The target was FliT, a small helical flagellar protein from Enterobacterales. Its binding site ran along several helices and mixed hydrophobic patches with charged side chains.

Target sequence: MDDIQLIQFLANALKSATQQRDWVQVRNVDKQIASLLSSLSGQPLSEQKRQALMMLKDTHHRVNEICRQQSAELEHKMALHRNNREGAIAYATFGGDEDSE

Starting 92-residue minibinder: MSEEAEKFLEIAKKELKKVIEELEEALKEAEDKGYDKSFIERKKRLIDDAKEILEEGDADAISEIIEDAQGEVALNFLVRAFLEFELEEDED

Predicted starting complex, target first:
Amino acid sequence: MDDIQLIQFLANALKSATQQRDWVQVRNVDKQIASLLSSLSGQPLSEQKRQALMMLKDTHHRVNEICRQQSAELEHKMALHRNNREGAIAYATFGGDEDSE
Amino acid sequence: MSEEAEKFLEIAKKELKKVIEELEEALKEAEDKGYDKSFIERKKRLIDDAKEILEEGDADAISEIIEDAQGEVALNFLVRAFLEFELEEDED
């Protein structure tokens, strides 16, 4: 009902869903955040509402950083996986008898 | 391979397939909304990599990336939400 209460609720819901790795819930909360932000676009913001939105944005950014770290780990793991396969193939192809410095 | 190992692989593949489908939906949405080209290309690359791991059928490799891939799905939507909000607050 109150926009500030909704903003705070969504921030906590986003944080909780992320901690539980409940990505379906993260997406559902994110859809509600997007709807809220769309409804607020073009409206004058009270100082209290502005502060609540900044806190939501900060929480959203921290969750984004967690997901971005997982994305970077994903890229790293995929690269390692490819390198291990390519290394095994190269080893079998070249006999593994190479001088490296 | 044990029957339990085969069931584990089947579950892991099903989960990764689901995440890949969600990533492809997120990619289509990003393309429709005209997101930055480098963001779209990164997403395409990650999707292709995930498909290669799925095709290889290595349960350990699949298990290692599922959690991170699920986070990648969430990242796509989290970025979208505040891109629209930035039109009001990031004018500075």

Initially, binder helices 2 and 3 lay against target Leu74 and Met78, while helix 4 reached target Leu37 and His60. All structures and binding effects here were computed, not measured. Below, FliT residues are marked "target", and all others belong to the binder.

## Mutant 1

Arg42→Gln/Asp49→Val left the binder's predicted hold on the target looser than that of the starting design. In helix 2, Arg42 had formed a salt bridge with target Glu75, and Asp49 with target Arg82. Removing both charges may have cost these pairings, but the mutant could not be placed reliably on the target.

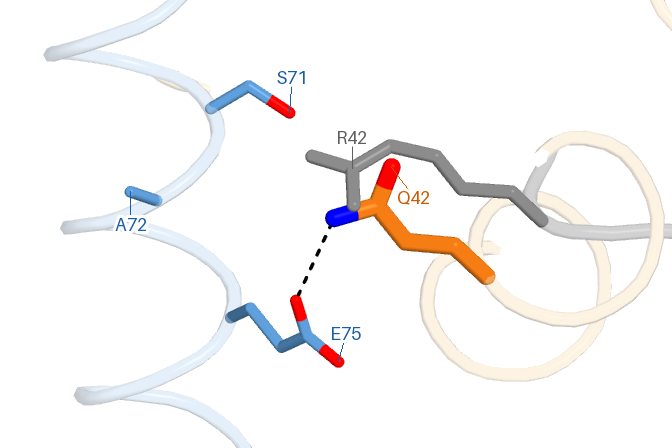
Arg42→Gln, with the old side chain gray, the new one orange, and target Ser71, Ala72 and Glu75 blue. The close-ups each come from a single predicted structure, whose polar contacts are dashed; the description keeps to bonds found in a majority of the models.

## Mutant 2

Introduced into the starting binder, Arg42→Tyr/Leu46→Tyr/Asp68→Ala/Phe82→Val was a predicted setback for binding. Phe82 in helix 4 had rested against target Leu37, Leu56, Lys57 and His60, a surface valine would probably cover less well. The charges pairing with target Glu75 and Lys77 were also removed. No dependable complex emerged, and the individual effects remained unresolved.

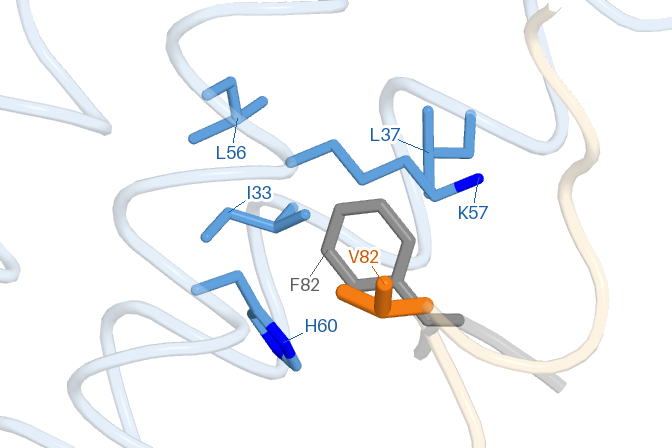
Phe82→Val beside target Ile33, Leu37, Leu56, Lys57 and His60.

## Mutant 3

With Leu46→Phe/Glu67→Gly/Gln70→Lys/Leu75→Ala, the binder was predicted to bind less tightly. Leu46 had touched target Leu74, Glu67 had paired with target Arg21, Gln70 had met target Trp23, and loop residue Leu75 had lain against target Cys67. The new arrangement was uncertain. Besides any lost contacts, flexible glycine may have destabilized helix 3.

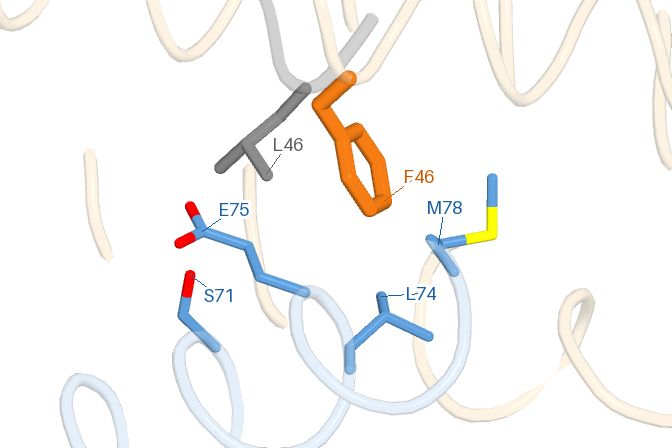
Leu46→Phe beside target Ser71, Leu74, Glu75 and Met78.

## Mutant 4

Predicted binding after Asp68→Asn/Leu83→Phe was much stronger, and this became the running best. Asp68 in helix 3 had paired with target Lys77 but sat near the negative target Glu73. Asn68 hydrogen-bonded to both and to target Gln70, while Ala69 and Glu72 gained packing against target Leu74. The neutral amide plausibly relieved repulsion. Position 83 in helix 4 made no consistent contact before or after, though an indirect contribution remained possible.

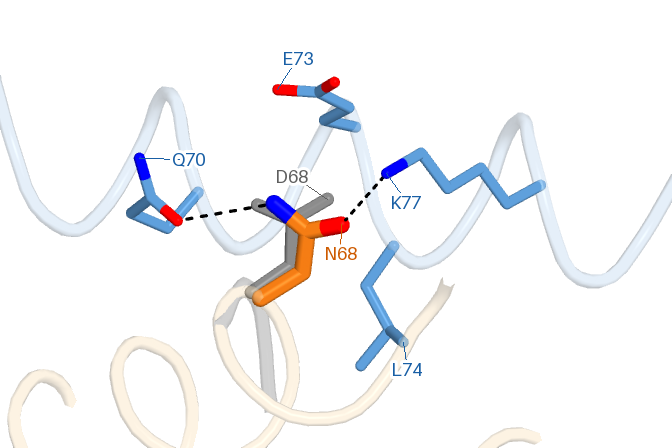
Asp68→Asn among target Gln70, Glu73, Leu74 and Lys77.

## Mutant 5

Asp49→Pro/Leu87→Met loosened the modelled hold relative to the running best. Pro49 still touched target Met78 but lacked the salt bridge to target Arg82, and proline may also have strained helix 2. In the terminal loop, Met87 lost leucine's packing against target Leu53 and Met54. New salt bridges elsewhere apparently did not compensate.

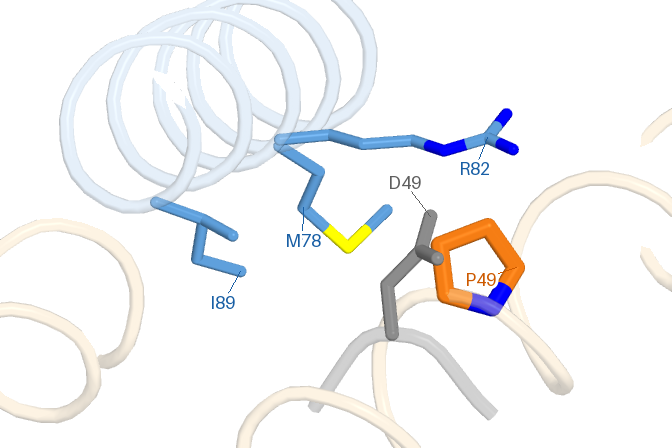
Asp49→Pro near target Met78, Arg82 and Ile89.

## Mutant 6

Introduced into the running best, Arg45→Lys/Glu89→Lys was roughly neutral for predicted binding and was not kept. Arg45 in helix 2 had only grazed the target, and Lys45 sat near the like-charged target Arg82. Loop residue 89 lost its salt bridge to target Arg50, suggesting that this peripheral pairing mattered little.

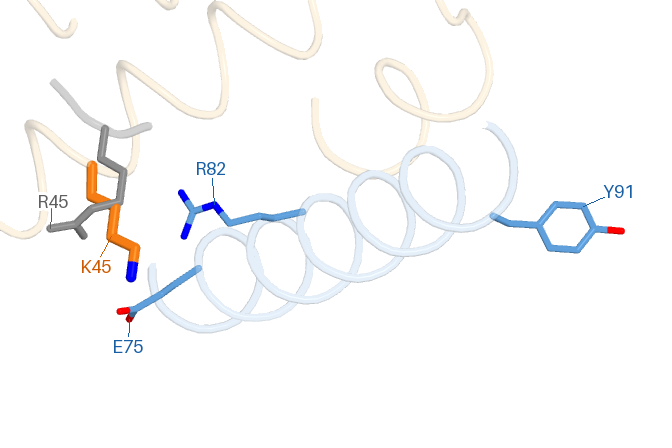
Arg45→Lys near target Glu75, Arg82 and Tyr91.

## Mutant 7

With Arg42→Tyr/Ala50→Tyr, the binder was expected to bind far less tightly. Arg42 had hydrogen-bonded to target Ser71 and paired with target Glu75, while Ala50 had just reached target Met78. Lost charge or crowding by the rings on helix 2 could have been responsible, but there was no trustworthy pose to inspect.

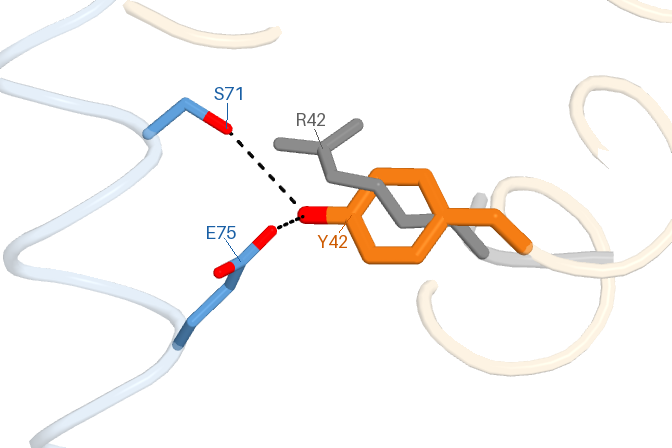
Arg42→Tyr beside target Ser71 and Glu75.

## Mutant 8

Computed binding after Tyr35→Leu/Asp49→Leu/Gly71→Ile/Glu72→Ser was about the same, so the running best stood. In helix 3, Ile71 packed against target Trp23, Cys67, Gln70 and Ser71, where glycine had made little contact. However, Ser72 lost the hydrogen bond to target Ser71, and Leu49 the salt bridge to target Arg82. Loop position 35 stayed off the interface. Gains and losses may have cancelled.

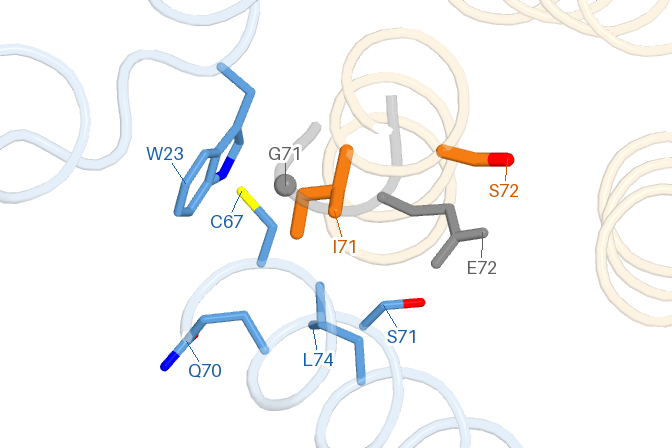
Gly71→Ile/Glu72→Ser with target Trp23, Cys67, Gln70, Ser71 and Leu74.

## Mutant 9

Asn68→Ile/Leu75→Ser left the predicted hold far looser. Isoleucine's side chain could not reproduce the hydrogen bonds to target Gln70, Glu73 and Lys77, and serine offered little to replace leucine's packing against target Cys67 and Arg68. Either loss could have mattered, as the mutant's placement was unresolved.

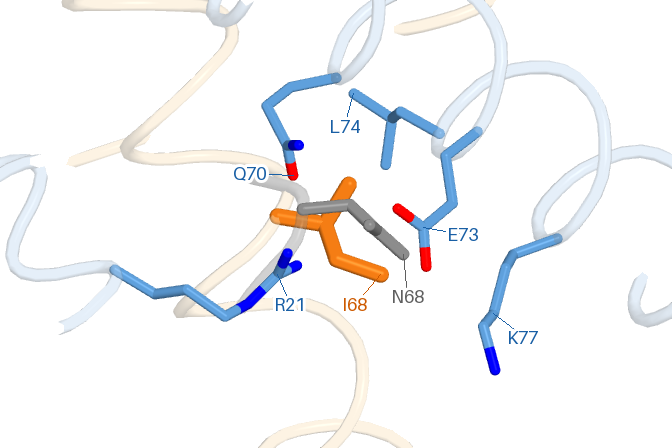
Asn68→Ile among target Arg21, Gln70, Glu73, Leu74 and Lys77.

## Mutant 10

In this binder, Asp49→Trp/Glu64→Val/Glu67→Trp/Ala69→Phe was a large predicted setback. Asp49 and Glu67 had paired with target Arg82 and Arg21, respectively, Glu64 had contacted target Lys77, and Ala69 had fitted against target Leu74. Removing acids while adding bulky rings probably spoiled both charge and shape matching, though no reliable complex was obtained.

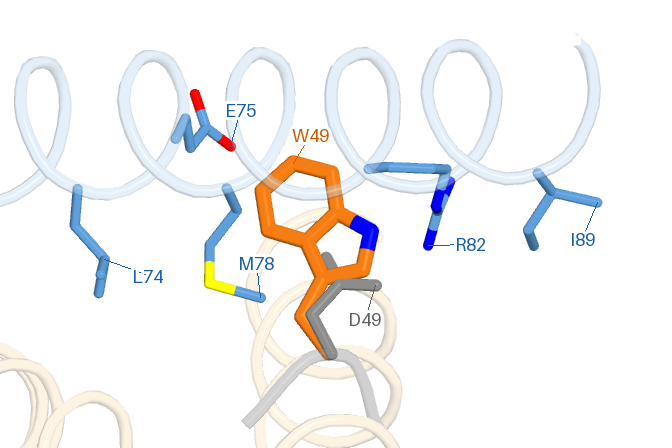
Asp49→Trp near target Leu74, Glu75, Met78 and Arg82.

## Mutant 11

With Glu67→Tyr/Ala69→Tyr, the modelled binder held the target much less tightly. Tyr67 made a hydrogen bond to target Arg21 in place of a salt bridge, and Tyr69 only brushed target Leu74, where alanine had packed. Neighbouring Glu64 and Ile65 lost interactions with target Lys77, suggesting that helix 3 was less well seated.

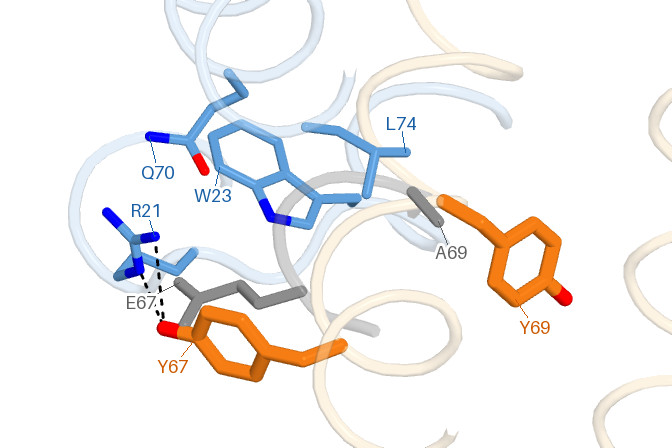
Glu67→Tyr/Ala69→Tyr with target Arg21, Trp23, Gln70 and Leu74.

## Mutant 12

Predicted binding after Leu46→Tyr/Ala69→Gln/Leu78→Ser/Phe85→Leu was far weaker. Leu46 and Ala69 had both touched target Leu74. In helix 4, Leu78 had nestled among target Val26, Asp30, His60, Val63 and Cys67, and Phe85 had met target Leu37. Disturbing both regions together may have been too costly, but the new contacts could not be established.

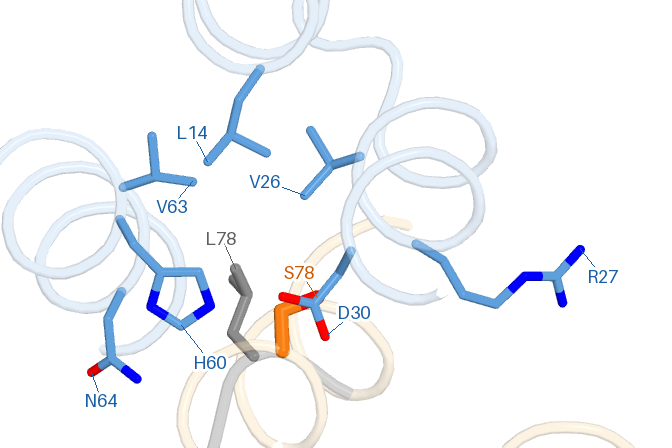
Leu78→Ser, overlaid on the earlier pose, near target Val26, Asp30, His60 and Val63.

## Mutant 13

Ile53→Lys/Leu78→Lys greatly loosened the computed hold. Ile53 in helix 2 had packed against target Met78 and His81, and Leu78 had occupied the partly hydrophobic patch around target Val26 and Val63. Burying charge at either site could have been unfavorable in that arrangement, and no convincing alternative pose appeared.

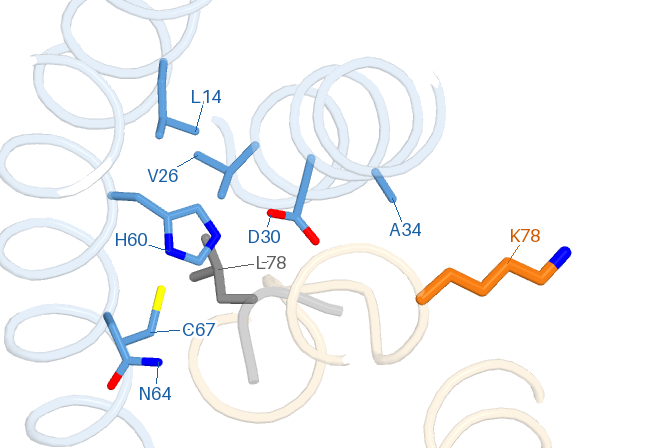
Leu78→Lys, overlaid on the earlier pose, near target Val26, Asp30, His60 and Cys67.

## Mutant 14

Introduced into the running best, Glu21→Lys/Asn68→Asp was a setback for predicted binding. Asp68 regained its salt bridge to target Lys77 but lost asparagine's hydrogen bonds, and Ala69 no longer packed against target Leu74. Position 21 in helix 1 had no lasting target contact. Since Phe83 remained, the result supported a preference for Asn68, although Lys21 prevented a clean test.

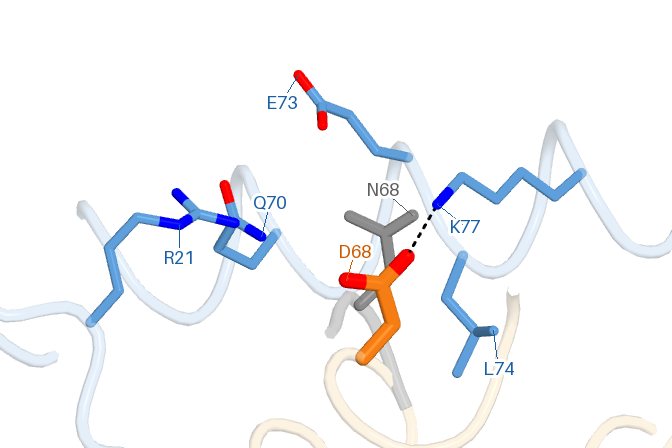
Asn68→Asp among target Arg21, Gln70, Glu73, Leu74 and Lys77.

## Mutant 15

With Ala30→Met/Asn76→Ser, the binder was predicted to bind more tightly, and both mutations were carried forward. Neither position 30 in helix 1 nor loop position 76 touched the target consistently before or after, and Phe77 lost its packing against target Lys31. The contacts did not explain the gain.

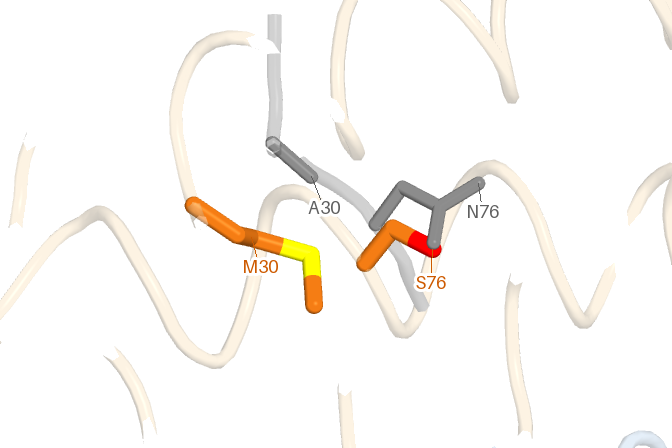
Ala30→Met/Asn76→Ser, with no target residue close enough to be drawn.

## Mutant 16

Modelled binding after Val73→Leu/Leu78→Ala was weaker. Leu73 in helix 3 gained packing and a backbone hydrogen bond with target Arg27. Ala78, however, gave up leucine's contacts with target Val26, Asp30, His60 and Cys67, and merely skimmed target Ala34. The vacated patch may have been left poorly covered.

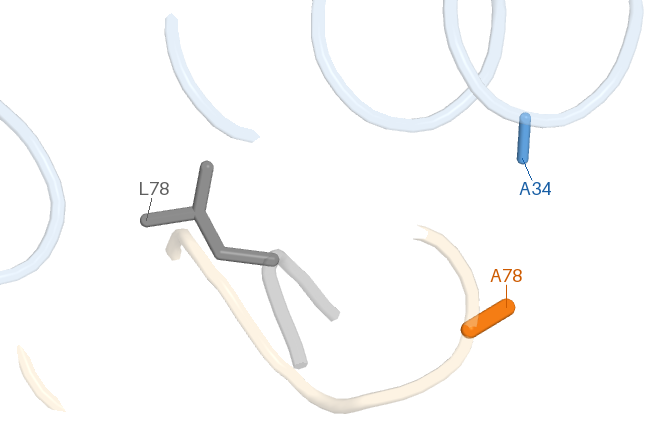
Leu78→Ala near target Ala34, with the old binder overlaid on the new pose.

## Mutant 17

Asp49→Ile/Gln70→Val left the predicted hold much looser than in the running best. Ile49 kept the packing but not the salt bridge with target Arg82, and Val70 retained target Trp23 but lost target Val24. Ile53 also left target Met78, and Asn68 lost its hydrogen bond to target Glu73. These wider losses may have mattered, since mutant 8 had tolerated losing the same salt bridge.

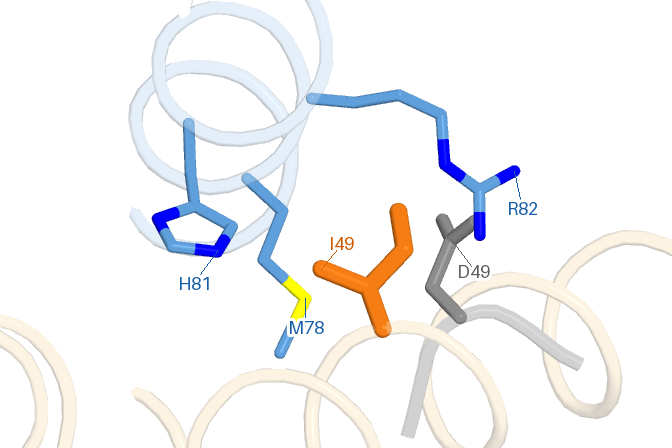
Asp49→Ile beside target Met78, His81 and Arg82.

## Mutant 18

Introduced together, Asp49→Glu/Gln70→Arg/Val73→Ala/Leu78→Lys improved predicted binding and gave a new running best. Glu49 preserved the salt bridge to target Arg82, Arg70 lay against target Trp23, and Ala73 made a backbone hydrogen bond to target Arg27.

The pose shifted, with Lys78 only grazing target Ala34 and Leu75 gaining contact with target Asp30 and Val63. Leu75 thus seemed to take over part of Leu78's former patch. That could explain why lysine was tolerated here, unlike in mutant 13, but no single mutation could be credited.

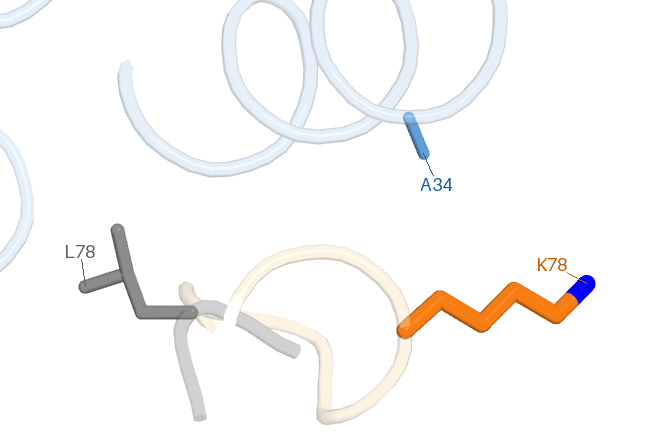
Leu78→Lys near target Ala34, with the old binder overlaid on the new pose.

## Mutant 19

With Gly71→His/Glu89→Trp, the binder was expected to bind far less tightly. Gly71 had lain just within reach of target Trp23, Cys67 and Gln70, and Glu89 had touched target Met54. Isoleucine had fitted at 71 in mutant 8, so size alone seemed an insufficient explanation. Histidine's shape, the shifted interface or Trp89 could have been responsible, but the modelled complex was too uncertain to tell.

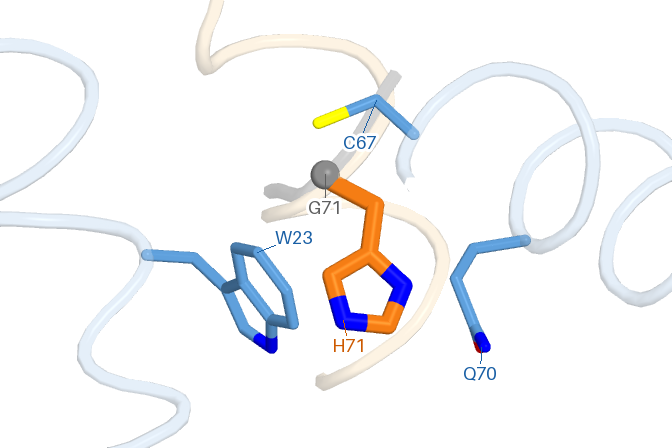
Gly71→His beside target Trp23, Cys67 and Gln70.

## The final design and the target's preferences

Mutant 18 was the overall best, with far stronger predicted binding than the start. It carried Ala30→Met/Asp49→Glu/Asp68→Asn/Gln70→Arg/Val73→Ala/Asn76→Ser/Leu78→Lys/Leu83→Phe.

Final sequence: MSEEAEKFLEIAKKELKKVIEELEEALKEMEDKGYDKSFIERKKRLIDEAKEILEEGDADAISEIIENARGEAALSFKVRAFFEFELEEDED

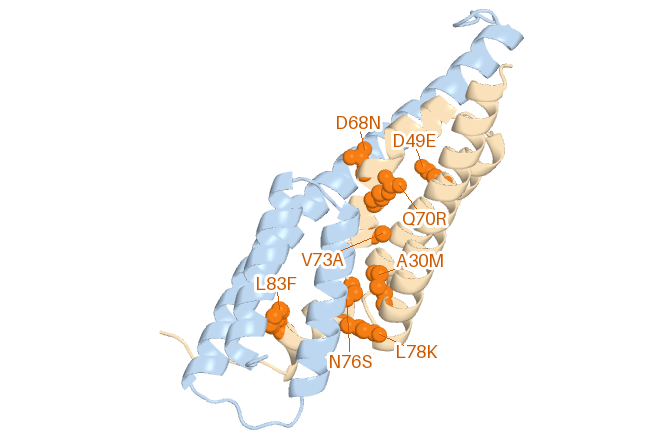
The final complex, with the target pale blue, the binder pale orange and side chains differing from the start as orange spheres.

Ser76 and Phe83, both off the interface when introduced, had by now joined it. Ser76 hydrogen-bonded to target Asp30, and Phe83 covered target Leu37, Leu56, Lys57 and His60, as Phe82 originally had.

On helix 3, the predictions favored a neutral hydrogen-bonding amide at 68, between target Glu73 and Lys77, and a small Ala69 joining Leu46 and Ile65 around target Leu74. On helix 2, they favored hydrophobic Ile53 against target Met78, Arg42 opposite target Glu75, and generally an acid at 49 opposite target Arg82. Glu22 and Glu25 on helix 1 similarly matched target Arg27. They also favored hydrophobic cover near target His60 and Val63, from Leu78 or, in the shifted pose, Leu75, with Val79, Phe82 and Phe83 finally surrounding target Leu37.

The predictions disfavored designs with aromatic replacements at 42, 46, 67 or 69, proline in helix 2, an acid or hydrophobic residue at 68, or loss of leucine packing with nothing to replace it. Because every mutant combined mutations, these preferences remained inferences from combinations.